Minibinder mutations against the aspartate carbamoyltransferase regulatory chain

The target was the aspartate carbamoyltransferase regulatory chain.

Target sequence: MEKKKELTVSAIENGTVIDHIPADKVFQVVKILGLDRVSTPVYFGINVESKKYGTKGFIKASNKYFETEDVNKIALVAPTASIIEIKDFEVVNKQTVTIPDSIEHIVKCFNPNCVTNKEHDVPTKFTVIKDAQGNIKLHCHYCEKNTTQDKLEFI

Starting binder sequence: RKYHIEFLIPPENGKWKLEVSEFASLESVKRVYKLAKKYFGEYKDFIKQIEDALKEIEKKEALQ

A model of the two together, with the target as the first chain:
């Protein structure tokens, strides 16, 4: 009698909702979080009706909670995103992502000659540089070259 | 009308499912198709679902 109308993946009992993802970034966020390889259902949606493709996507991942490294990956790709944690059908935490001032380990340096690409034991380290337009570059601690957003490769 | 194109990834890398809203435009589904191929082109059954959806939308528009 009180069955939900849709398939009903609109509410999750436990897990995470990532909301306000730019429509063109939803697939990338699914990929970087490895959500195609988890053992629990993932539901995601893209709203493409608007001429503006701002924050028009979402991801619902059942029984999944994200660590700081994952949140930083989301912030680099989808800085408008909100992360909503749910337990027993209740919101227990909500945060808007923030691009950190430094990034360690989660992004590969694009320079093949960087020591972080030649040695297996050297994790990457970057300083985040933001311009007045909100564009970012990752300045490598080791080779001092800058990685632009279009060249981000996550480990 | 919040989301026009919705996806379900079942557990354990099962077959992905696509649900396209009746309000999705041909151009919007073409954009989603390009992105899906870029990031998940190896999921052939999923990509085929999007291709089939495009064909159905194209048929409907040709009849108008």
């Amino acid at each position: 009698m009180e069955k939900k109308k849709e398939l009903t993946v609109s509410a999750i009992e436990n897990g995470t909702v990532i909301d306000h993802i730019p429509a063109d970034k939803v697939f990338q966020v699914v990929k970087i979080l490895g959500l195609d390889r988890v053992s629990t259902p993932v539901y995601f949606g893209i709203n493409v009706e608007s001429k503006k493709y701002g924050t028009k996507g979402f991801i619902k991942a059942s029984n999944k909670y994200f660590e700081t490294e994952d949140v930083n990956k989301i912030a680099l790709v989808a800085p408008t995103a909100s992360i909503i944690e749910i337990k027993d059908f209740e919101v227990v935490n909500k945060q808007t992502v923030t691009i950190p001032d430094s990034i360690e380990h989660i992004v590969k340096c694009f320079n093949p000659n960087c020591v972080t690409n030649k040695e297996h034991d050297v994790p990457t380290k970057f300083t985040v540089i933001k311009d007045a337009q909100g564009n970012i570059k990752l300045h490598c601690h080791y080779c001092e070259k800058n990685t632009t957003q279009d060249k981000l490769e996550f480990i | 009308r919040k989301y026009h194109i919705e996806f379900l990834i079942p557990p354990e890398n099962g077959k992905w499912k696509l649900e396209v809203s009746e309000f999705a435009s041909l151009e919007s589904v073409k954009r989603v198709y390009k992105l899906a191929k870029k990031y998940f082109g190896e999921y052939k059954d999923f990509i085929k679902q999007i291709e089939d959806a495009l064909k159905e939308i194209e048929k409907k528009e040709a009849l108008q």

All structures and binding effects described here were predicted by computation, and none was measured.

1. The first candidate carried His4Lys and Ala36Leu. In the starting binder, His4 on the first strand grazed target Ile46, Asn47 and Val48, while Ala36 on the first helix rested against target Phe27. Predicted binding dropped sharply. Lys4 only grazed target Ile46 and Leu36 still met target Phe27, but the binder shifted, separating its Phe7 from target Ile46 and its Phe46 from target Phe27. Leucine may have been too bulky for the site.

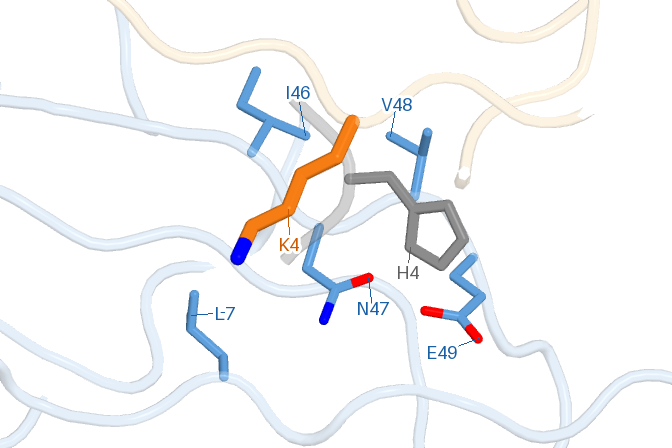
His4Lys beside target Leu7 and Ile46 to Glu49, with the old side chain gray, the new one orange and target residues blue. The close-ups each come from a single predicted structure, whose polar contacts are dashed; the text counts only contacts that most of the models share.

2. Ser28Arg and Arg31Pro altered the first helix, where Ser28 had touched target Val48 and Arg31 had brushed target Tyr53. As far as predicted binding went, the pair was about neutral. Arg28 hydrogen-bonded to the backbone of target Val48 and reached target Glu49, while Pro31 made no lasting contact. Proline's cost to the helix may have offset any gain, and neither mutation was kept.

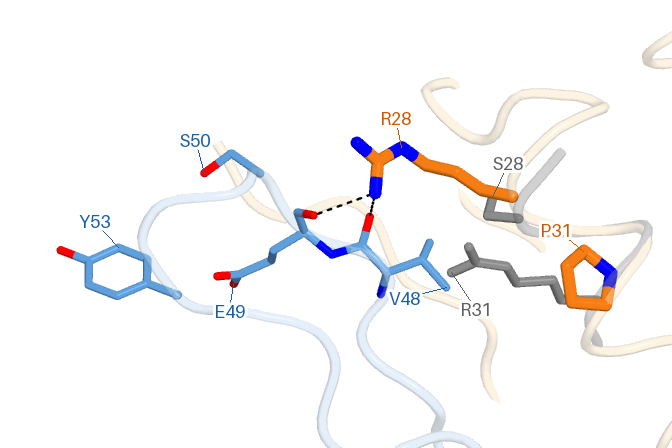
Ser28Arg and Arg31Pro with target Val48, Glu49, Ser50 and Tyr53.

3. Ile5Val changed a strand residue whose backbone paired with target Ile46, and Val32Leu a helix residue lying against target Phe27. The prediction marked the pair as affinity-reducing. Val5 kept the backbone hydrogen bond, and Leu32 touched target Ile46 as well as Phe27, so the contacts did not explain the loss.

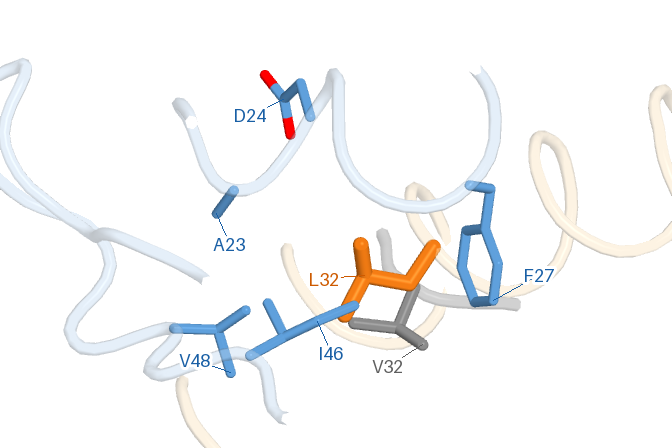
Val32Leu with target Ala23, Asp24, Phe27, Ile46 and Val48.

4. Glu19Arg, on the second strand, was combined with Ser28Glu. Glu19 had lain against target Leu7, and Ser28 against target Val48. Of the starting design and this candidate, the better predicted binder was the candidate, which became the current lead. Glu28 hydrogen-bonded to the backbone of target Val48 and touched target Glu49, binder Tyr3 gained target Gly45, and Arg19 had no stable partner. Arg28 had made the same contacts as Glu28 without a net benefit, so the gain could not be assigned to either mutation.

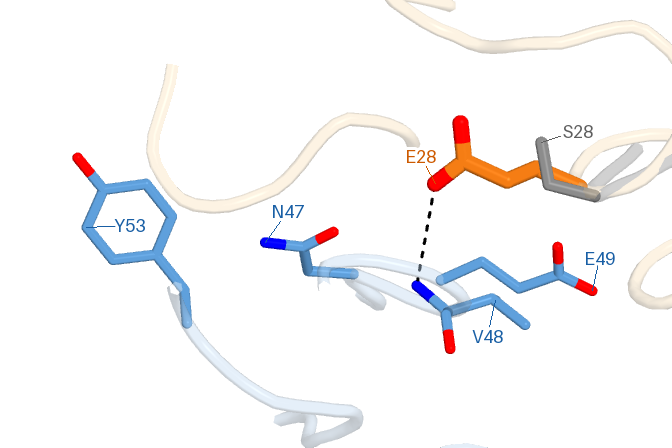
Ser28Glu with target Asn47, Val48, Glu49 and Tyr53.

5. Leu35Asn and Tyr39Lys changed the first helix. Leu35 had covered target Asp24 and Phe27, and Tyr39 had lain across target Phe27, Gln28 and Lys31. With these tried, modelled binding fell steeply. The binder could not be placed reliably, leaving its new contacts unknown. The polar replacements probably stripped away hydrophobic cover for target Phe27.

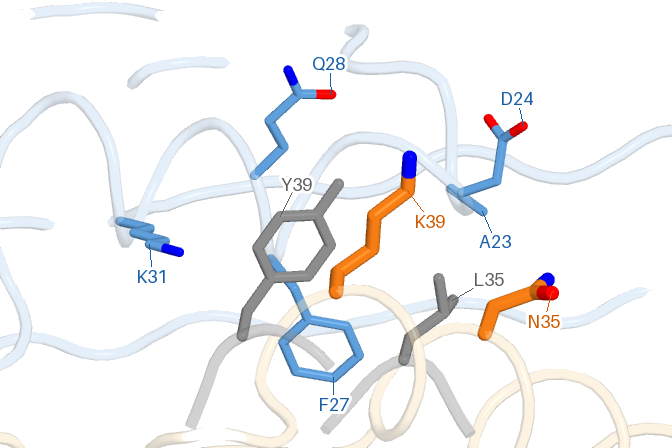
Leu35Asn and Tyr39Lys with target Ala23, Asp24, Phe27, Gln28 and Lys31.

6. Phe7Tyr and Ala36Met changed neighbours of target Phe27, with Phe7 also reaching from the first strand to target Phe44 and Ile46. For predicted binding, the pair was strongly detrimental. Both new residues still met target Phe27, but the binder moved, Tyr7 lost target Ile46, and binder Tyr3 left target Gly45, Ile46 and Phe58. A hydroxyl in this nonpolar cluster, extra bulk at position 36, or both could have been responsible.

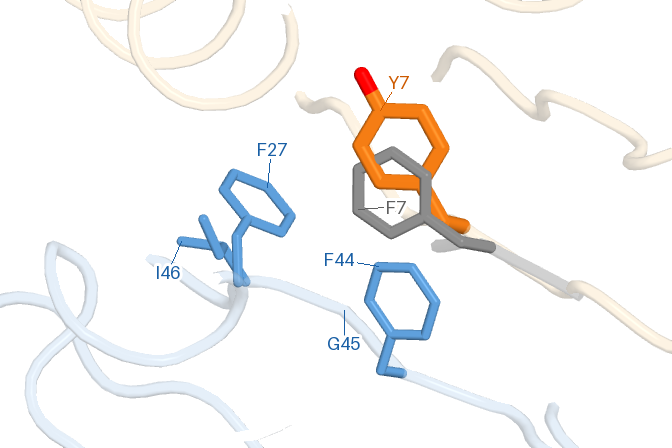
Phe7Tyr with target Phe27, Phe44, Gly45 and Ile46.

7. Glu27Asp and Glu28Tyr sat together on the first helix. Glu27 had skimmed target Glu49, and Glu28 had touched it while bonding to the backbone of target Val48. The computed verdict was strongly affinity-reducing. Asp27 had no settled contact, and Tyr28 lay on target Ile46 and Val48 without that hydrogen bond. The binder shifted, its Tyr3 trading side-chain packing for a backbone bond to target Val48, perhaps to accommodate the new ring.

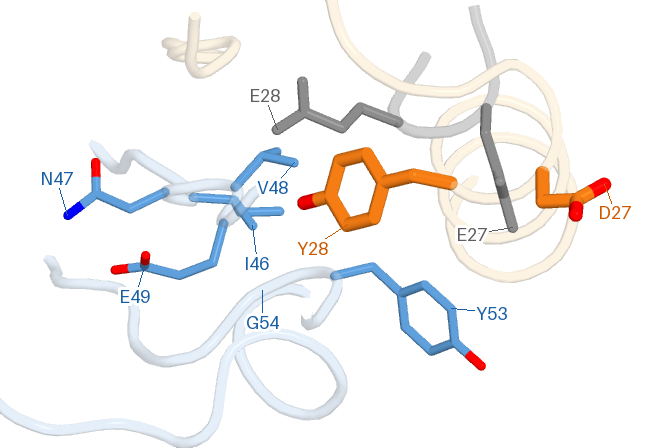
Glu27Asp and Glu28Tyr with target Ile46 to Glu49, Tyr53 and Gly54.

8. Tyr3His was paired with Ala36Leu. Tyr3, in the N-terminal loop, had nestled among target Gly45, Ile46, Asn47, Gly57 and Phe58, and Ala36 against target Phe27. Of the two designs, the current lead was by far the better predicted binder. Leu36 stayed on target Phe27, but His3 made no lasting contact and the binder was displaced. Lost aromatic packing and crowding at position 36 were both plausible causes.

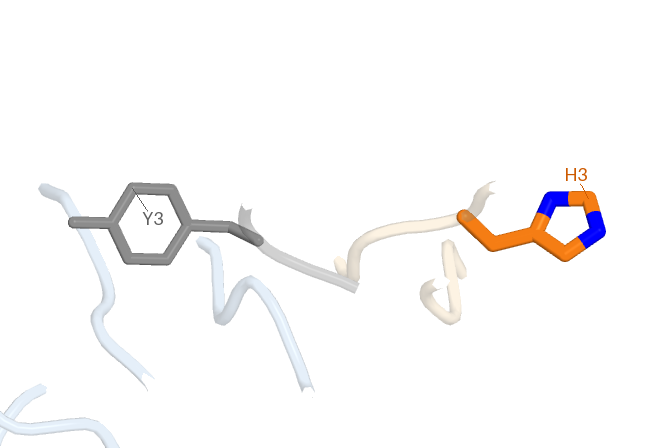
Tyr3His, with the old binder overlaid on the new pose and no target residue near enough to draw.

9. Tyr3Lys and His4Met replaced the tyrosine on that same target patch and the adjacent histidine, whose backbone paired with target Ile46. Binding rose in the model, and this candidate became the current lead. Met4 took over the packing on target Gly45, Ile46, Asn47 and Phe58, while Lys3 paired its backbone with target Val48 and touched target Glu49. Binder Ile5 gained target Val48, though binder Glu28 lost its hydrogen bond there. The mutations probably cooperated, extending the strand pairing while keeping the hydrophobic patch covered.

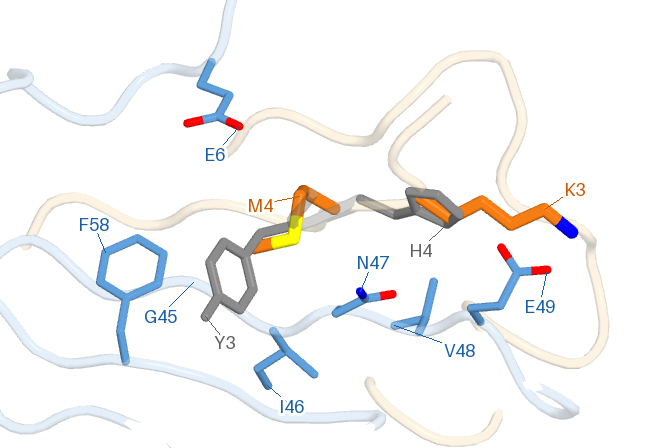
Tyr3Lys and His4Met with target Glu6, Gly45 to Glu49 and Phe58, the old binder overlaid on the new pose.

10. Pro11Arg changed a loop residue resting on target Ser39, Thr40 and Pro41, and Phe40Asn a helix residue set among target Phe27, Val30, Lys31 and Asp36. In terms of expected binding, the pair was highly detrimental. Neither new residue held a contact, and the binder shifted, pulling its Met4 off target Gly45 and Ile46. The polar side chains apparently could not replace the nonpolar packing.

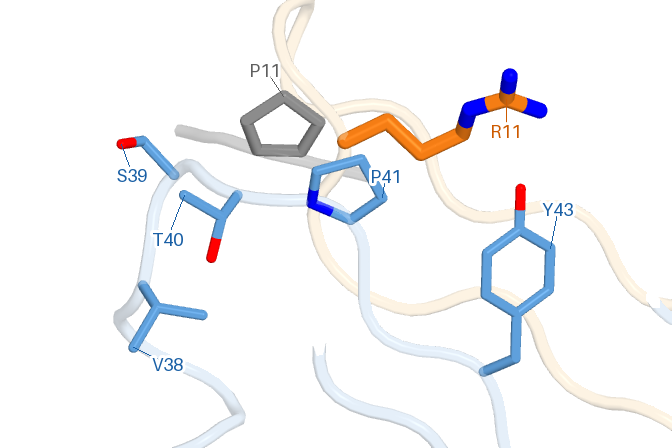
Pro11Arg with target Val38 to Pro41 and Tyr43.

11. Glu22Tyr came with Tyr39Leu. Glu22, in a loop, had only brushed target Met1, whereas Tyr39 spanned target Phe27, Gln28 and Lys31. The pair was predicted to be strongly affinity-reducing. Tyr22 found no stable partner, Leu39 retained the tyrosine's contacts, and binder Glu6 lost target Leu7. These small differences did not account for so large a drop, although the broad ring at position 39 may have mattered.

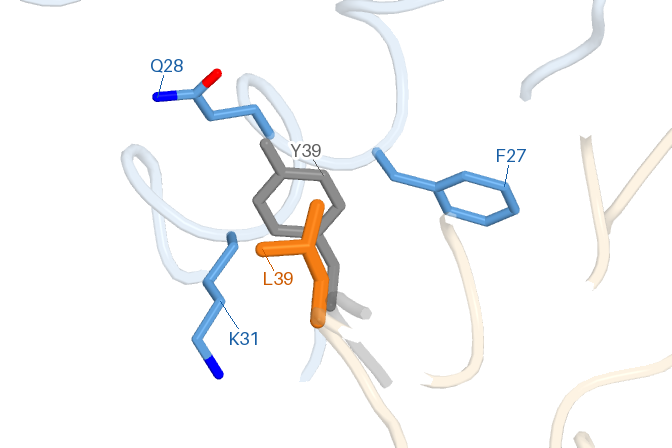
Tyr39Leu with target Phe27, Gln28 and Lys31.

12. Ile9Arg and Phe40Asp were made together. Ile9, on the first strand, had contacted target Asp36, Val42 and Phe44, and Phe40 had met target Phe27, Val30, Lys31 and Asp36. Between the two designs, the prediction heavily favored the current lead. Arg9 kept the backbone pairing with target Val42 and bonded to the backbones of target Leu35 and Val38, but Asp40 was disengaged and the binder moved. The new bonds probably could not repay the lost hydrophobic packing, and target Asp36 may have repelled Asp40.

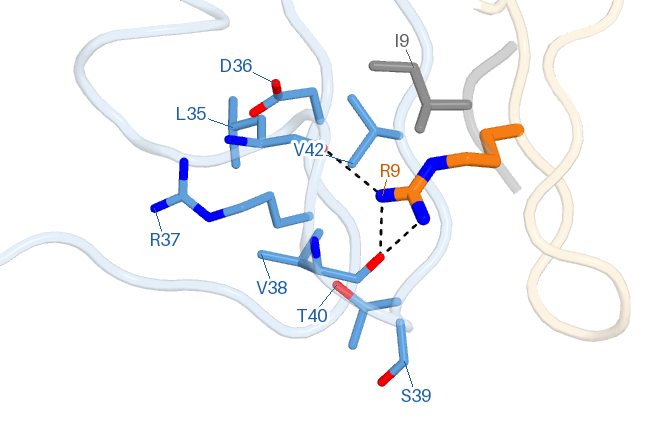
Ile9Arg with target Leu35 to Thr40 and Val42.

13. Ile5Ala was tried with Glu22Gln. Ile5 had paired with target Ile46 and leaned on target Val48, while Glu22 grazed target Met1. Predicted binding dropped. Ala5 kept only the backbone bond, and Gln22 had no lasting contact. Binder Lys3 and Met4 rearranged, with Lys3 losing its pairing to target Val48, which suggested that isoleucine helped hold this end of the strand in place.

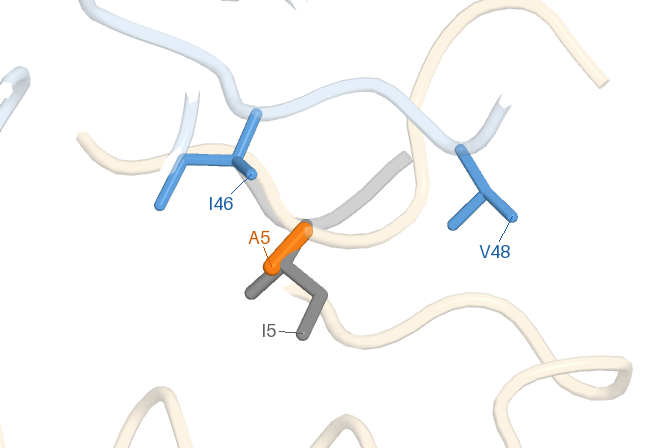
Ile5Ala with target Ile46 and Val48.

14. Ile5Tyr and Leu8Met both lay on the first strand, where Ile5 had engaged target Ile46 and Val48, and Leu8 target Tyr43. As far as modelled binding went, they were very detrimental. Tyr5 scarcely reached target Ile46, Met8 lay on target Phe44 instead, and in the shifted binder Lys3 lost its backbone bond and Met4 part of its packing. The tyrosine may have been too large to preserve the strand pairing.

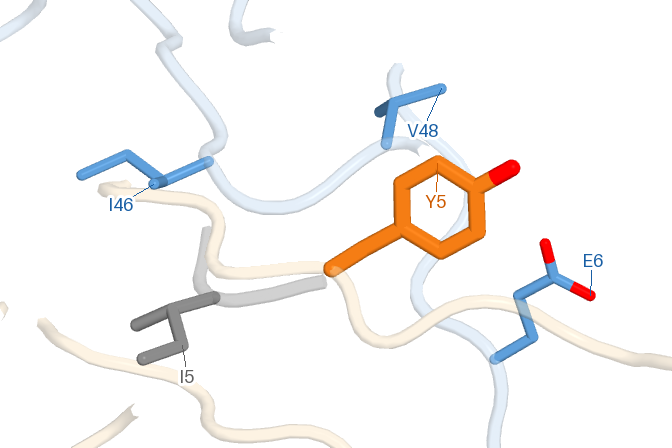
Ile5Tyr with target Glu6, Ile46 and Val48, the old binder overlaid on the new pose.

15. Arg19Asp accompanied Glu22Val. In the current lead, Arg19 lay along target Lys5 and Glu6, and Glu22 skimmed target Met1. The computed effect was affinity-reducing. Asp19 touched target Leu7, binder Glu6 lost that same residue, and Val22 had no steady partner. Together with candidate 4, this hinted that arginine suited position 19 better than an acid, perhaps because target Glu6 was nearby.

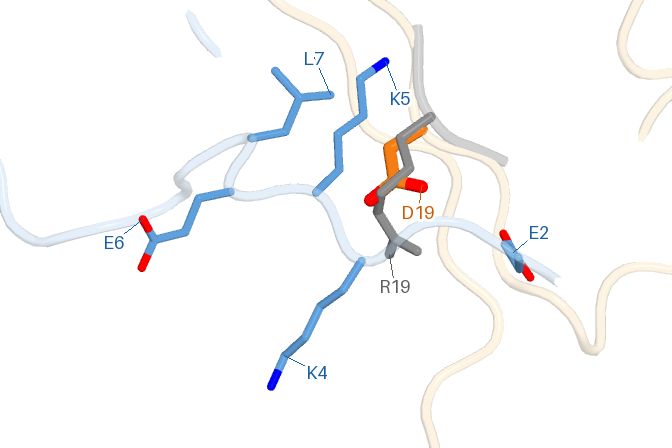
Arg19Asp with target Glu2 and Lys4 to Leu7.

16. Glu6Arg and Glu12Asp changed the first strand and the following loop. Binder Glu6 had touched target Leu7 and hydrogen-bonded to target Thr8, close to the like-charged target Glu6, while binder Glu12 grazed target Val38. Neither design was the clearly better predicted binder, so the current lead stayed. Arg6 only brushed target Phe44 and Gly45, and Asp12 target Ser39. Relief of repulsion may have balanced the lost contacts.

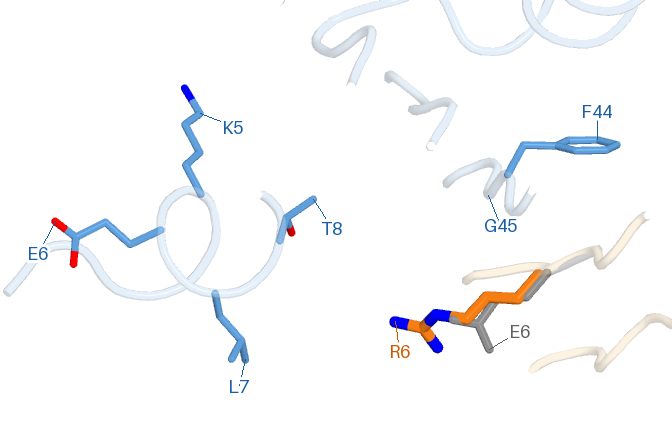
Binder Glu6Arg with target Lys5 to Thr8, Phe44 and Gly45.

17. Lys2Leu and Glu22Asp changed loop residues, of which Lys2 had no regular partner and Glu22 just reached target Met1. Binding held about steady in the model, and neither mutation was kept. Leu2 grazed target Asn47 and Asp22 made no lasting contact, consistent with both positions being peripheral.

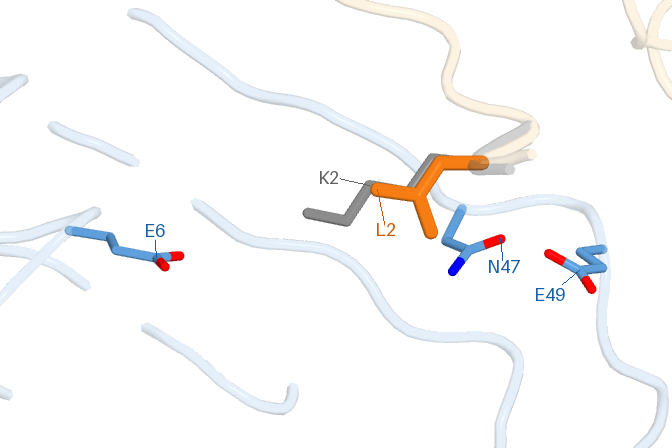
Lys2Leu with target Glu6, Asn47 and Glu49.

The best design overall was candidate 9, carrying Tyr3Lys, His4Met, Glu19Arg and Ser28Glu. It was predicted to bind better than the starting design, with a confidently modelled interface.

Final binder sequence: RKKMIEFLIPPENGKWKLRVSEFASLEEVKRVYKLAKKYFGEYKDFIKQIEDALKEIEKKEALQ

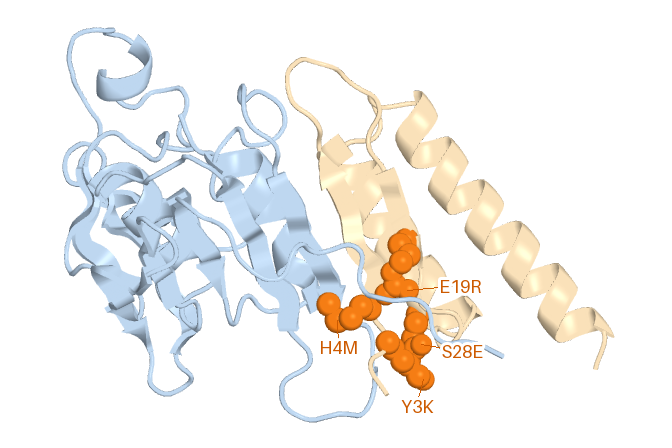
The whole final complex, with the target pale blue, the binder pale orange and side chains that differ from the start as orange spheres.

The predictions favored a binder that paired its backbone with target Val42, Phe44, Ile46 and Val48, through binder positions 9, 7, 5 and 3 respectively. Along this strand they favored nonpolar side chains: Met4 against target Phe58, a medium-sized Ile5 against target Val48, and Phe7 and Ile9 around target Phe44. They also favored enclosing target Phe27 with the binder's helix, using aliphatic Val32 and Leu35, small Ala36, and aromatic Tyr39 and Phe40. At the edge, binder Arg19 and Glu28 were favored as a pair, while positions 2, 6, 12 and 22 tolerated some change.

Since every mutation came with a partner, the preferences at single positions remained inferences. With that limit, the predictions argued against enlarging binder Ala36, making Ile5 smaller or aromatic, putting tyrosine at position 7 or 28, and replacing the packing residues at 9, 11, 35, 39 and 40 with charged or small polar ones.